# Nanobody mutations against NADH-quinone oxidoreductase subunit C

Target, NADH-quinone oxidoreductase subunit C from Planctomycetota (possibly one domain of it): MPANYFVPLQQKFGDAVRVEEFRDNLRVIVTAEKIYAVLTTLKDQFGFNMLADLAGIDYLGYPDATDRFAVVYVLMNANTAERIFVKTYVNDPDPELPTVTNLWRGADWMEREVFDMFGITFPGHPDLRRILMPTEFTSFPLRKDYPLRGSGERHNFEKLTRAEG

Starting binder, a 123-residue nanobody (VHH): QVQLVESGGGLVQAGGSLRLSCAASGRTSSINAMAWFRQAPGKEREFVAAVFWLGRTYYADSVKGRFTISRDNAKNTVFLQMNSLKPEDTAVYYCAAADRERGRALSDGDGYWGQGTQVTVSS

Predicted structure:
């Protein structure tokens, strides 16, 4: 069955929201401008009260990509166990998305992980600092132009879907 | 404070394998990201692999497919399985850990680092 949140989302946000289906997954695609409002609506009006994951993707060298980066939010309704994947795209030179730490406290560490590895920033984050990479590192190791020249390999989010095969 | 102790380094022929381990001790309950870095003579220290608190792993392109990072949650130990070793992999390998509660970056000497273990790959 189609998810009950899509029609109300599209009525509220228009072309900023669309759905893409793969054979085994449904993804809600949202413009970066509206991502915070859409996530707020999903939490407050449709009960997605848990952030299960927040992951970055670098599409550099991917044949059909028109955007440089994406961020995927994996939301859960704790009462129904329903999961939803929400994806938004961001691009160079200043890839940024509003923080969602006000929506889900668990986002704090996850946004820092994405920042540390990809260099995507999250304005409004209370303490956006690198986790593992030393400050003197001016590069981001999961960017495909990191010093050893990226090979076009997929990021771990895509690897998980491919491993299901 | 957290102490990190690396082990498993040594001399190996090209094409061979080594398994590094890094045991964390002390106040380890807040550690939820661990990583391996390496530094070859005359080069800058570079990222090798990491495992984050939800289990997500990341690899530098130069080692992807050959190295595997894993974590034993019960012992706060992280491993680096290094297969198909090349002379270019010769370096001192350092274990690093991040403290979730302190939120410290490793950059300012405030992070937790091991003393390093030498890996030498002969041709």
């Amino acid at each position: 069955m189609p998810a009950n949140y899509f029609v109300p989302l599209q009525q509220k946000f228009g072309d900023a929201v669309r759905v893409e289906e793969f054979r085994d997954n449904l993804r809600v695609i949202v413009t970066a401008e509206k991502i915070y409002a859409v996530l707020t609506t999903l939490k407050d009006q449709f009960g997605f009260n848990m952030l299960a994951d927040l992951a970055g993707i670098d599409y550099l060298g991917y044949p059909d990509a028109t955007d440089r980066f994406a961020v995927v939010y994996v939301l859960m309704n704790a009462n129904t166990a329903e999961r939803i994947f929400v994806k938004t795209y961001v691009n160079d030179p200043d890839p940024e998305l509003p923080t969602v730490t006000n929506l889900w406290r668990g986002a704090d560490w996850m946004e820092r992980e994405v920042f540390d590895m990809f260099g995507i920033t999250f304005p409004g984050h209370p303490d956006l600092r690198r986790i593992l990479m030393p400050t003197e590192f001016t590069s981001f190791p999961l960017r495909k132009d990191y010093p050893l020249r990226g090979s076009g390999e997929r990021h771990n989010f895509e690897k998980l879907t491919r491993a299901e095969g | 404070q957290v102490q990190l102790v690396e082990s498993g380094g040594g001399l190996v022929q090209a094409g061979g394998s080594l398994r590094l381990s890094c045991a964390a001790s002390g106040r380890t309950s807040s550690i939820n990201a661990m990583a391996w870095f390496r530094q070859a003579p005359g080069k800058e220290r570079e990222f090798v692999a990491a495992v984050f608190w939800l289990g997500r792993t990341y690899y530098a392109d130069s080692v992807k497919g050959r190295f595997t990072i894993s974590r034993d949650n019960a012992k706060n130990t992280v491993f680096l399985q290094m297969n198909s070793l090349k002379p270019e992999d010769t370096a001192v390998y350092y274990c690093a850990a991040a403290d979730r509660e302190r939120g410290r970056a490793l950059s300012d000497g405030d992070g937790y680092w091991g003393q390093g273990t030498q890996v030498t790959v002969s041709s």

The site combines a helical surface of the target, carrying W109, E113 and M117, with a strand around D53 and a loop whose I131, L132, M133 and P134 form a hydrophobic patch. The starting binder meets it with its CDRs and with framework residues F37, F47 and W113. Numbering is sequential along each chain and follows no antibody scheme.

All complexes here are computed models, so structures and binding outcomes alike are predictions, not measurements. Each step mutates the best design so far, called the reference, and is compared with it.

## Step 1: M34Y and R56L

With M34Y in CDR1 and R56L in CDR2, predicted binding is greatly reduced. Binder R56 forms salt bridges with target D53 and E113 and hydrogen-bonds to the backbone of target L54, while binder M34 only grazes target L132. The variant cannot be placed reliably. Leaving the acidic pair without a positive partner is a likely cause, though the bulky tyrosine may contribute.

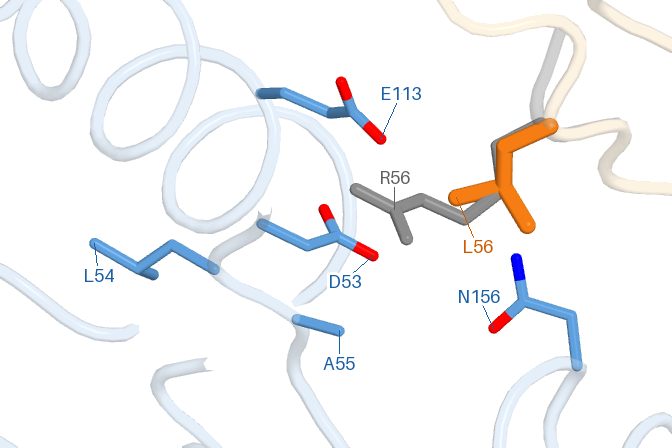
R56L laid onto the earlier pose, with the old side chain gray, the new one orange, and target residues including D53 and E113 blue. Throughout, dashed lines are the polar contacts of just the one model drawn; the text counts only contacts that most of the models share.

## Step 2: F52L

F52L in CDR2 ranks far worse than the reference. Binder F52 lies against target E113, M117, I131 and L132, spanning helix and loop. Leucine gives no dependable pose, which suggests that a smaller hydrophobic group cannot fill the ring's place.

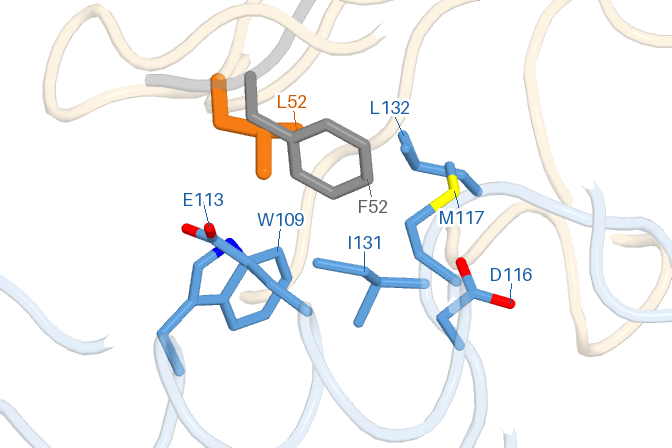
F52L among target E113, M117, I131 and L132.

## Step 3: L54I

L54I in CDR2 leaves predicted binding essentially unchanged, and the reference stays. The binder's leucine brushes target A52, D53 and M110; isoleucine, in a shifted pose, brushes only D53. Such marginal contact may explain why either isomer serves.

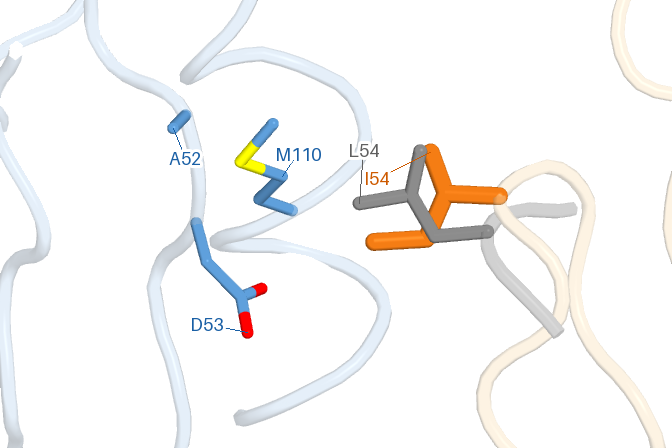
Binder L54I near target A52, D53 and M110.

## Step 4: M34Q and Y58W

Combining M34Q in CDR1 with Y58W in CDR2 scores below the reference. Binder Y58 hydrogen-bonds to target E113 and rests against E113, M117 and L142. The variant's placement is uncertain. Tryptophan lacks the hydroxyl and may crowd this spot, but a polar glutamine at binder position 34, which usually faces the nanobody core, could also be responsible.

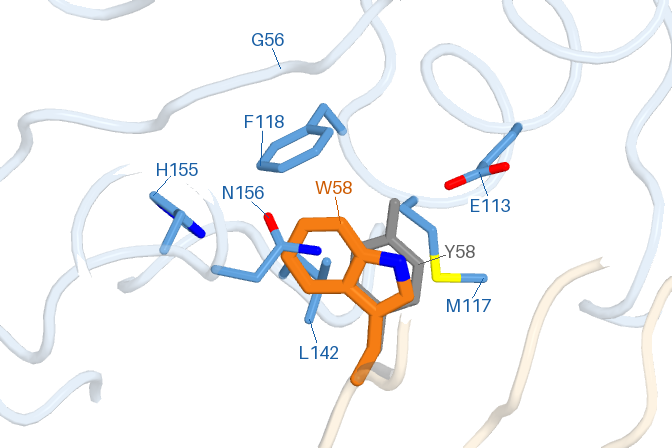
Y58W laid onto the earlier pose, beside target E113, M117, F118 and L142.

## Step 5: L106W

Predicted binding is reduced by L106W in CDR3. Binder L106 sits against target L132, as do binder A33, A35 and F52. No reliable complex emerges with tryptophan, perhaps because its rings are too large for that shared space.

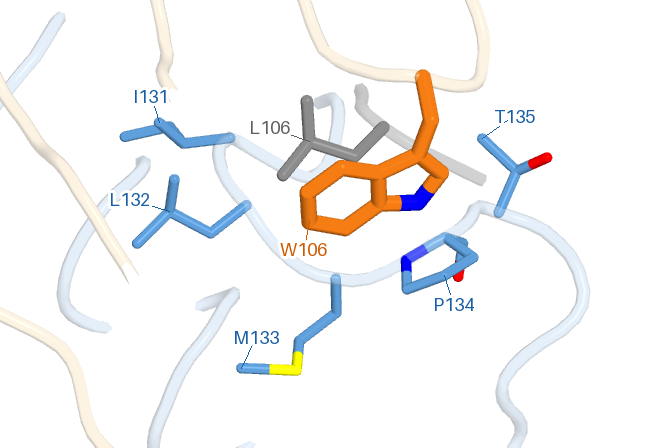
L106W beside the target loop from I131 to T135.

## Step 6: Y58F and D99N

The pair Y58F in CDR2 and D99N in CDR3 ranks far worse. Phenylalanine lacks the hydroxyl that bonds to target E113, and asparagine neutralizes a binder residue that only skims target W109. The model settles on no clear pose. Losing the hydrogen bond is a plausible reason, but its effect cannot be separated from that of D99N.

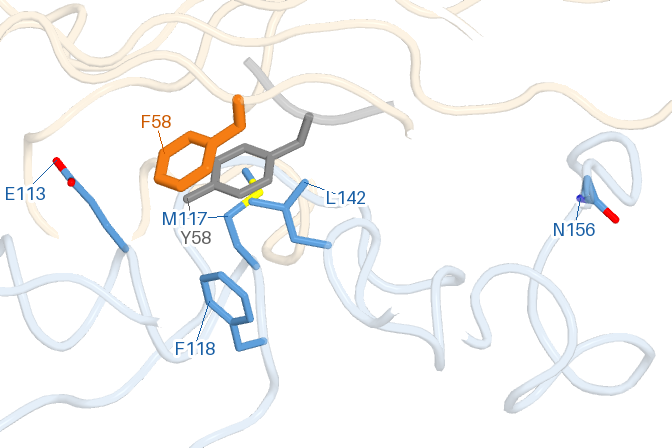
Y58F with target E113, M117, F118 and L142.

## Step 7: R104P and S107K

R104P and S107K, both in CDR3, improve predicted binding and enter the reference. Binder R104 has only faint contact with target R129 and I131, whereas proline rests on target R130 and T135. Binder S107 hydrogen-bonds to target T135 and lies against P134 and T135; lysine keeps only the packing against T135.

As the pose shifts, binder A98 gains target L132. Binder F37 and L106 leave target F137 and L132, respectively, and the backbone of binder G103 loses its bond to target R129. Proline may help by stiffening CDR3 and removing a positive charge near target arginines, but neither mutation is tested alone.

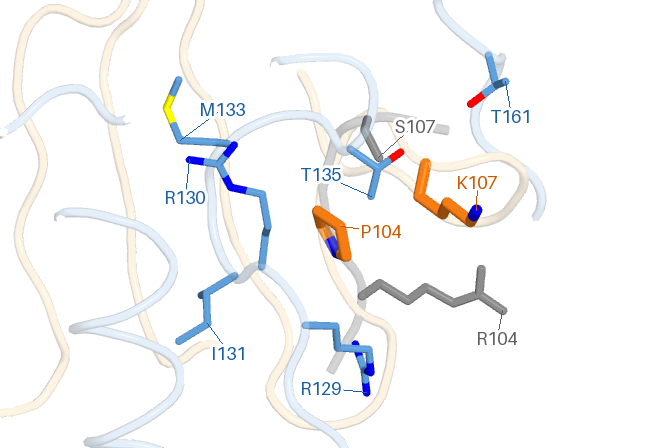
S107K and R104P, with the old binder laid onto the new pose, near target R129, R130, I131 and T135.

## Step 8: M34V and F52R

The variant with M34V in CDR1 and F52R in CDR2 scores far below the reference. Binder M34 still hardly reaches the target, while F52 contacts target W109, E113, M117, I131 and L132. No trustworthy pose results. Arginine probably suits this largely nonpolar patch poorly, in line with the loss of the ring in step 2, although valine may add to the cost.

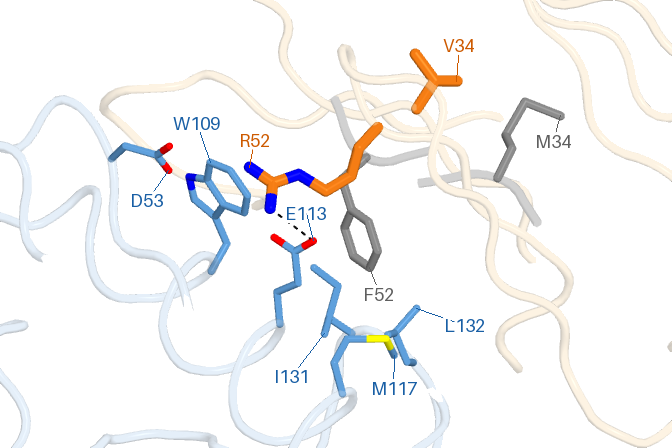
F52R and M34V with target W109, E113, M117, I131 and L132.

## Step 9: Y58R and P104R

With Y58R in CDR2 and the reversion P104R in CDR3, predicted binding is about unchanged, and neither is kept. Binder R58 replaces the hydrogen bond to target E113 with a salt bridge and still meets L142, while binder F47 picks up target M117 in the shifted pose. Binder R104 gives up proline's packing and merely skims target R130 and I131. A gain at one position may offset a loss at the other, or both may be neutral.

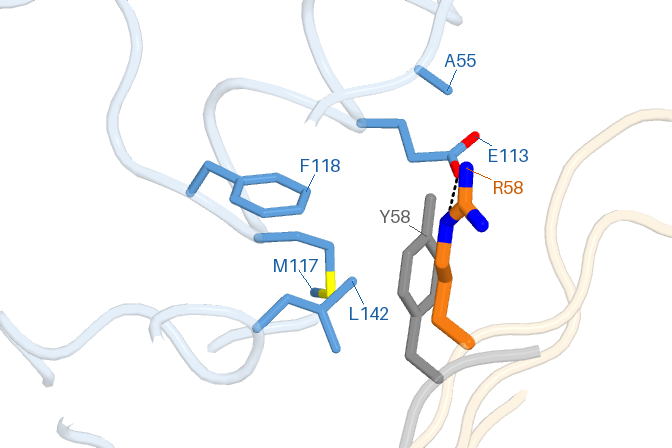
Y58R beside target E113, M117 and L142.

## Step 10: N32D and R56K

N32D in CDR1 with R56K in CDR2 ranks better, and both are carried forward. Binder D32 lies against target W109 just as asparagine does. Binder K56 retains the salt bridges to target D53 and E113 and the bond to the target L54 backbone, but drops contact with A55. The pose moves, returning binder F37 to target F137 and parting binder A33 from target L132. Lysine appears to preserve arginine's role, yet the contacts do not explain the gain.

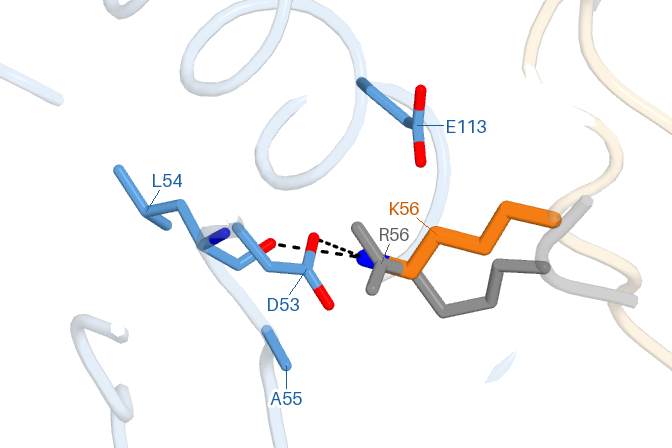
R56K with target D53, L54, A55 and E113.

## Step 11: A98S and G109S

After A98S and G109S in CDR3, predicted binding is sharply reduced. Binder A98 nestles against target I131 and L132; serine, in an altered pose, keeps I131 and bonds to its backbone but loses L132. Binder G109 lightly touches target I131, P134 and T135, whereas S109 makes no consistent contact. A polar group on the hydrophobic patch, or the loss of glycine's flexibility, may outweigh the added hydrogen bond.

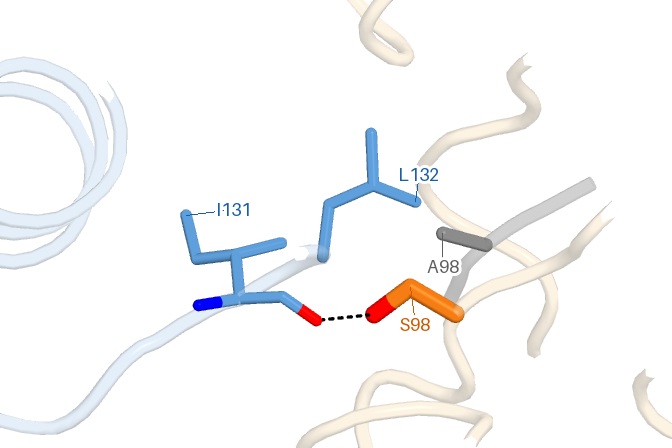
A98S beside target I131 and L132.

## Step 12: A35H and D108G

Together, A35H in CDR1 and D108G in CDR3 score far below the reference. Binder A35 abuts target L132, and the backbone of binder D108 bonds to target T135. The variant has no well-defined pose. Histidine may be too large to fit against L132, and glycine may loosen CDR3.

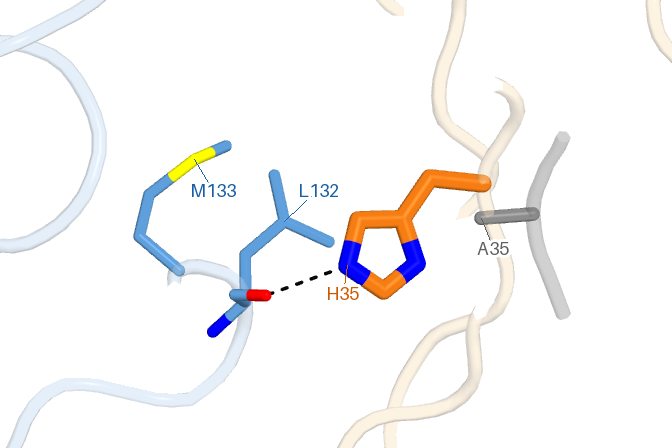
A35H next to target L132 and M133.

## Step 13: A98L and L106R

The CDR3 mutations A98L and L106R rank far worse. The methyl group of binder A98 fits against target I131 and L132, while binder L106 now only brushes target R129. With no reliable pose to inspect, crowding by leucine and repulsion between the arginines are both possible explanations.

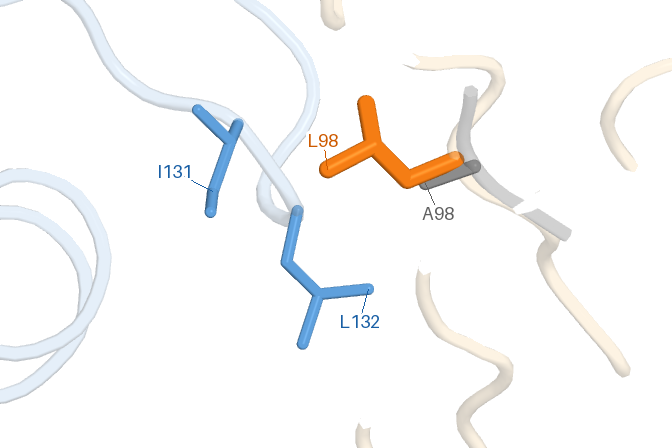
A98L with target I131 and L132.

## Step 14: R102N

R102N in CDR3 reduces predicted binding. Both side chains make only glancing contact with target R129, and the shifted pose adds packing between binder P104 and target R130. These contacts do not account for the decline.

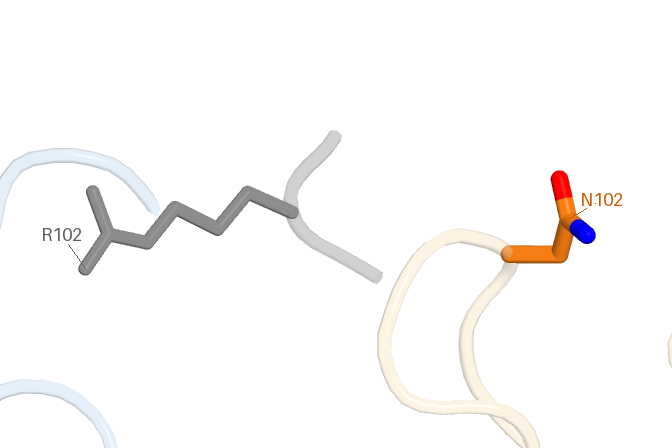
R102N, with the old binder laid onto the new pose and no target residue near enough to draw.

## Step 15: A105S

A105S in CDR3 scores far above the reference and replaces it. Alanine rests on target R129, whereas serine hydrogen-bonds to target E136 in a shifted pose. The backbone of binder L106 also bonds to E136. Binder A33 and F47 gain target L132 and M117, respectively, while binder F37 leaves target F137. The gain belongs to this mutation alone, probably because the hydroxyl helps anchor CDR3 on the carboxylate.

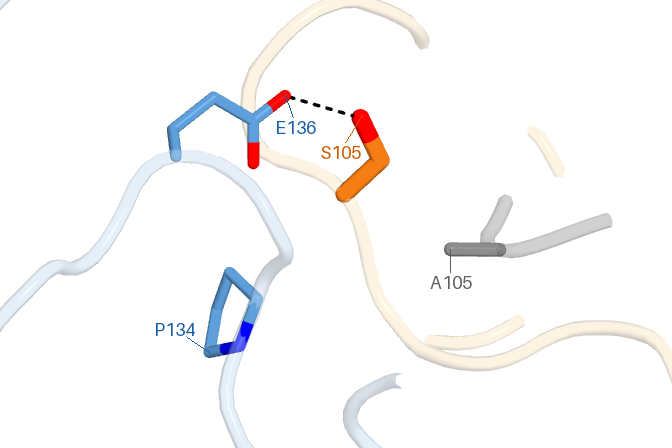
A105S, with the old binder laid onto the new pose, near target P134 and E136.

## Step 16: A97G and S105R

With A97G and S105R in CDR3, predicted binding is greatly reduced. Binder position 97 scarcely meets target L132 as either residue. Binder R105 loses serine's bond to target E136 and finds no stable partner. Binder L106 also loses its backbone bond to target E136 and its packing against F137, and binder K107 leaves E136. New contacts from binder F37 to target F137 and from binder P104 to target I131 apparently do not compensate. Arginine may be too long for serine's role despite its complementary charge, though glycine could also unsettle the loop.

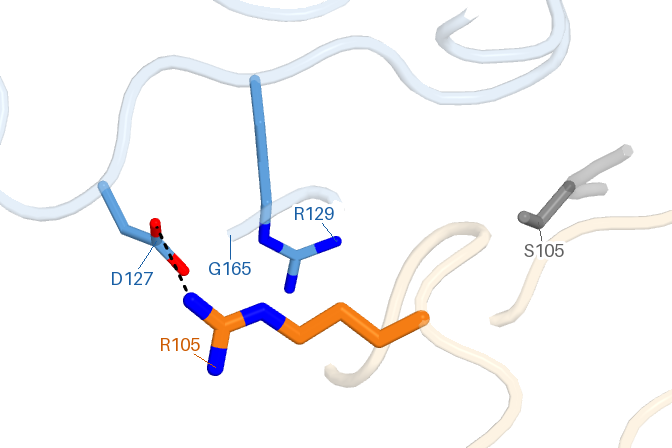
S105R, with the old binder laid onto the new pose, near target D127, R129 and G165.

## The resulting design

The best design is the reference from step 15, carrying N32D, R56K, R104P, A105S and S107K. It ranks far better than the start, and its interface is predicted with confidence.

Final sequence: QVQLVESGGGLVQAGGSLRLSCAASGRTSSIDAMAWFRQAPGKEREFVAAVFWLGKTYYADSVKGRFTISRDNAKNTVFLQMNSLKPEDTAVYYCAAADRERGPSLKDGDGYWGQGTQVTVSS

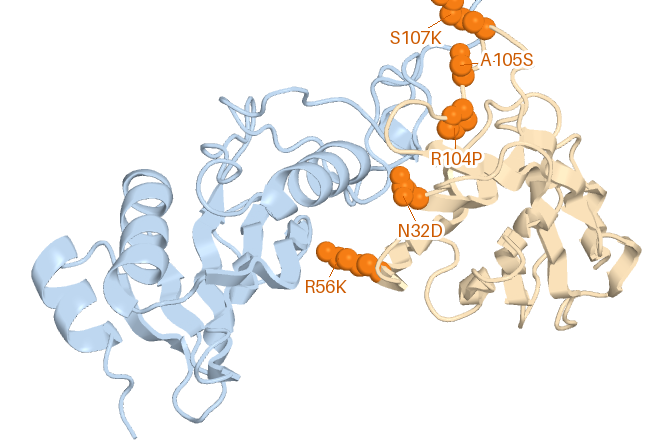
The whole final complex, with the target pale blue, the binder pale orange and side chains that differ from the start as orange spheres.

## What this target wants from a binder

In CDR2, the predictions favor phenylalanine at 52 to span target M117, I131 and L132, and lysine or arginine at 56 to pair with target D53 and E113. Binder position 58 appears to need a partner for target E113: tyrosine, or possibly arginine.

Against target I131 and L132, the favored design keeps small alanines at binder 33, 35 and 98. Framework aromatics F37, F47 and W113 cover target M133 and P134, though no step tests them. In CDR3, the clearest preference is serine at 105, bonding to target E136, in a loop that also carries P104 and K107.

The predictions argue against removing the ring at binder 52, or placing asparagine at 102 or tryptophan at 106. With less certainty, because the mutations come in pairs, they also disfavor an uncharged residue at 56, bulk at 35, bulk or polarity at 98, and arginine at 105.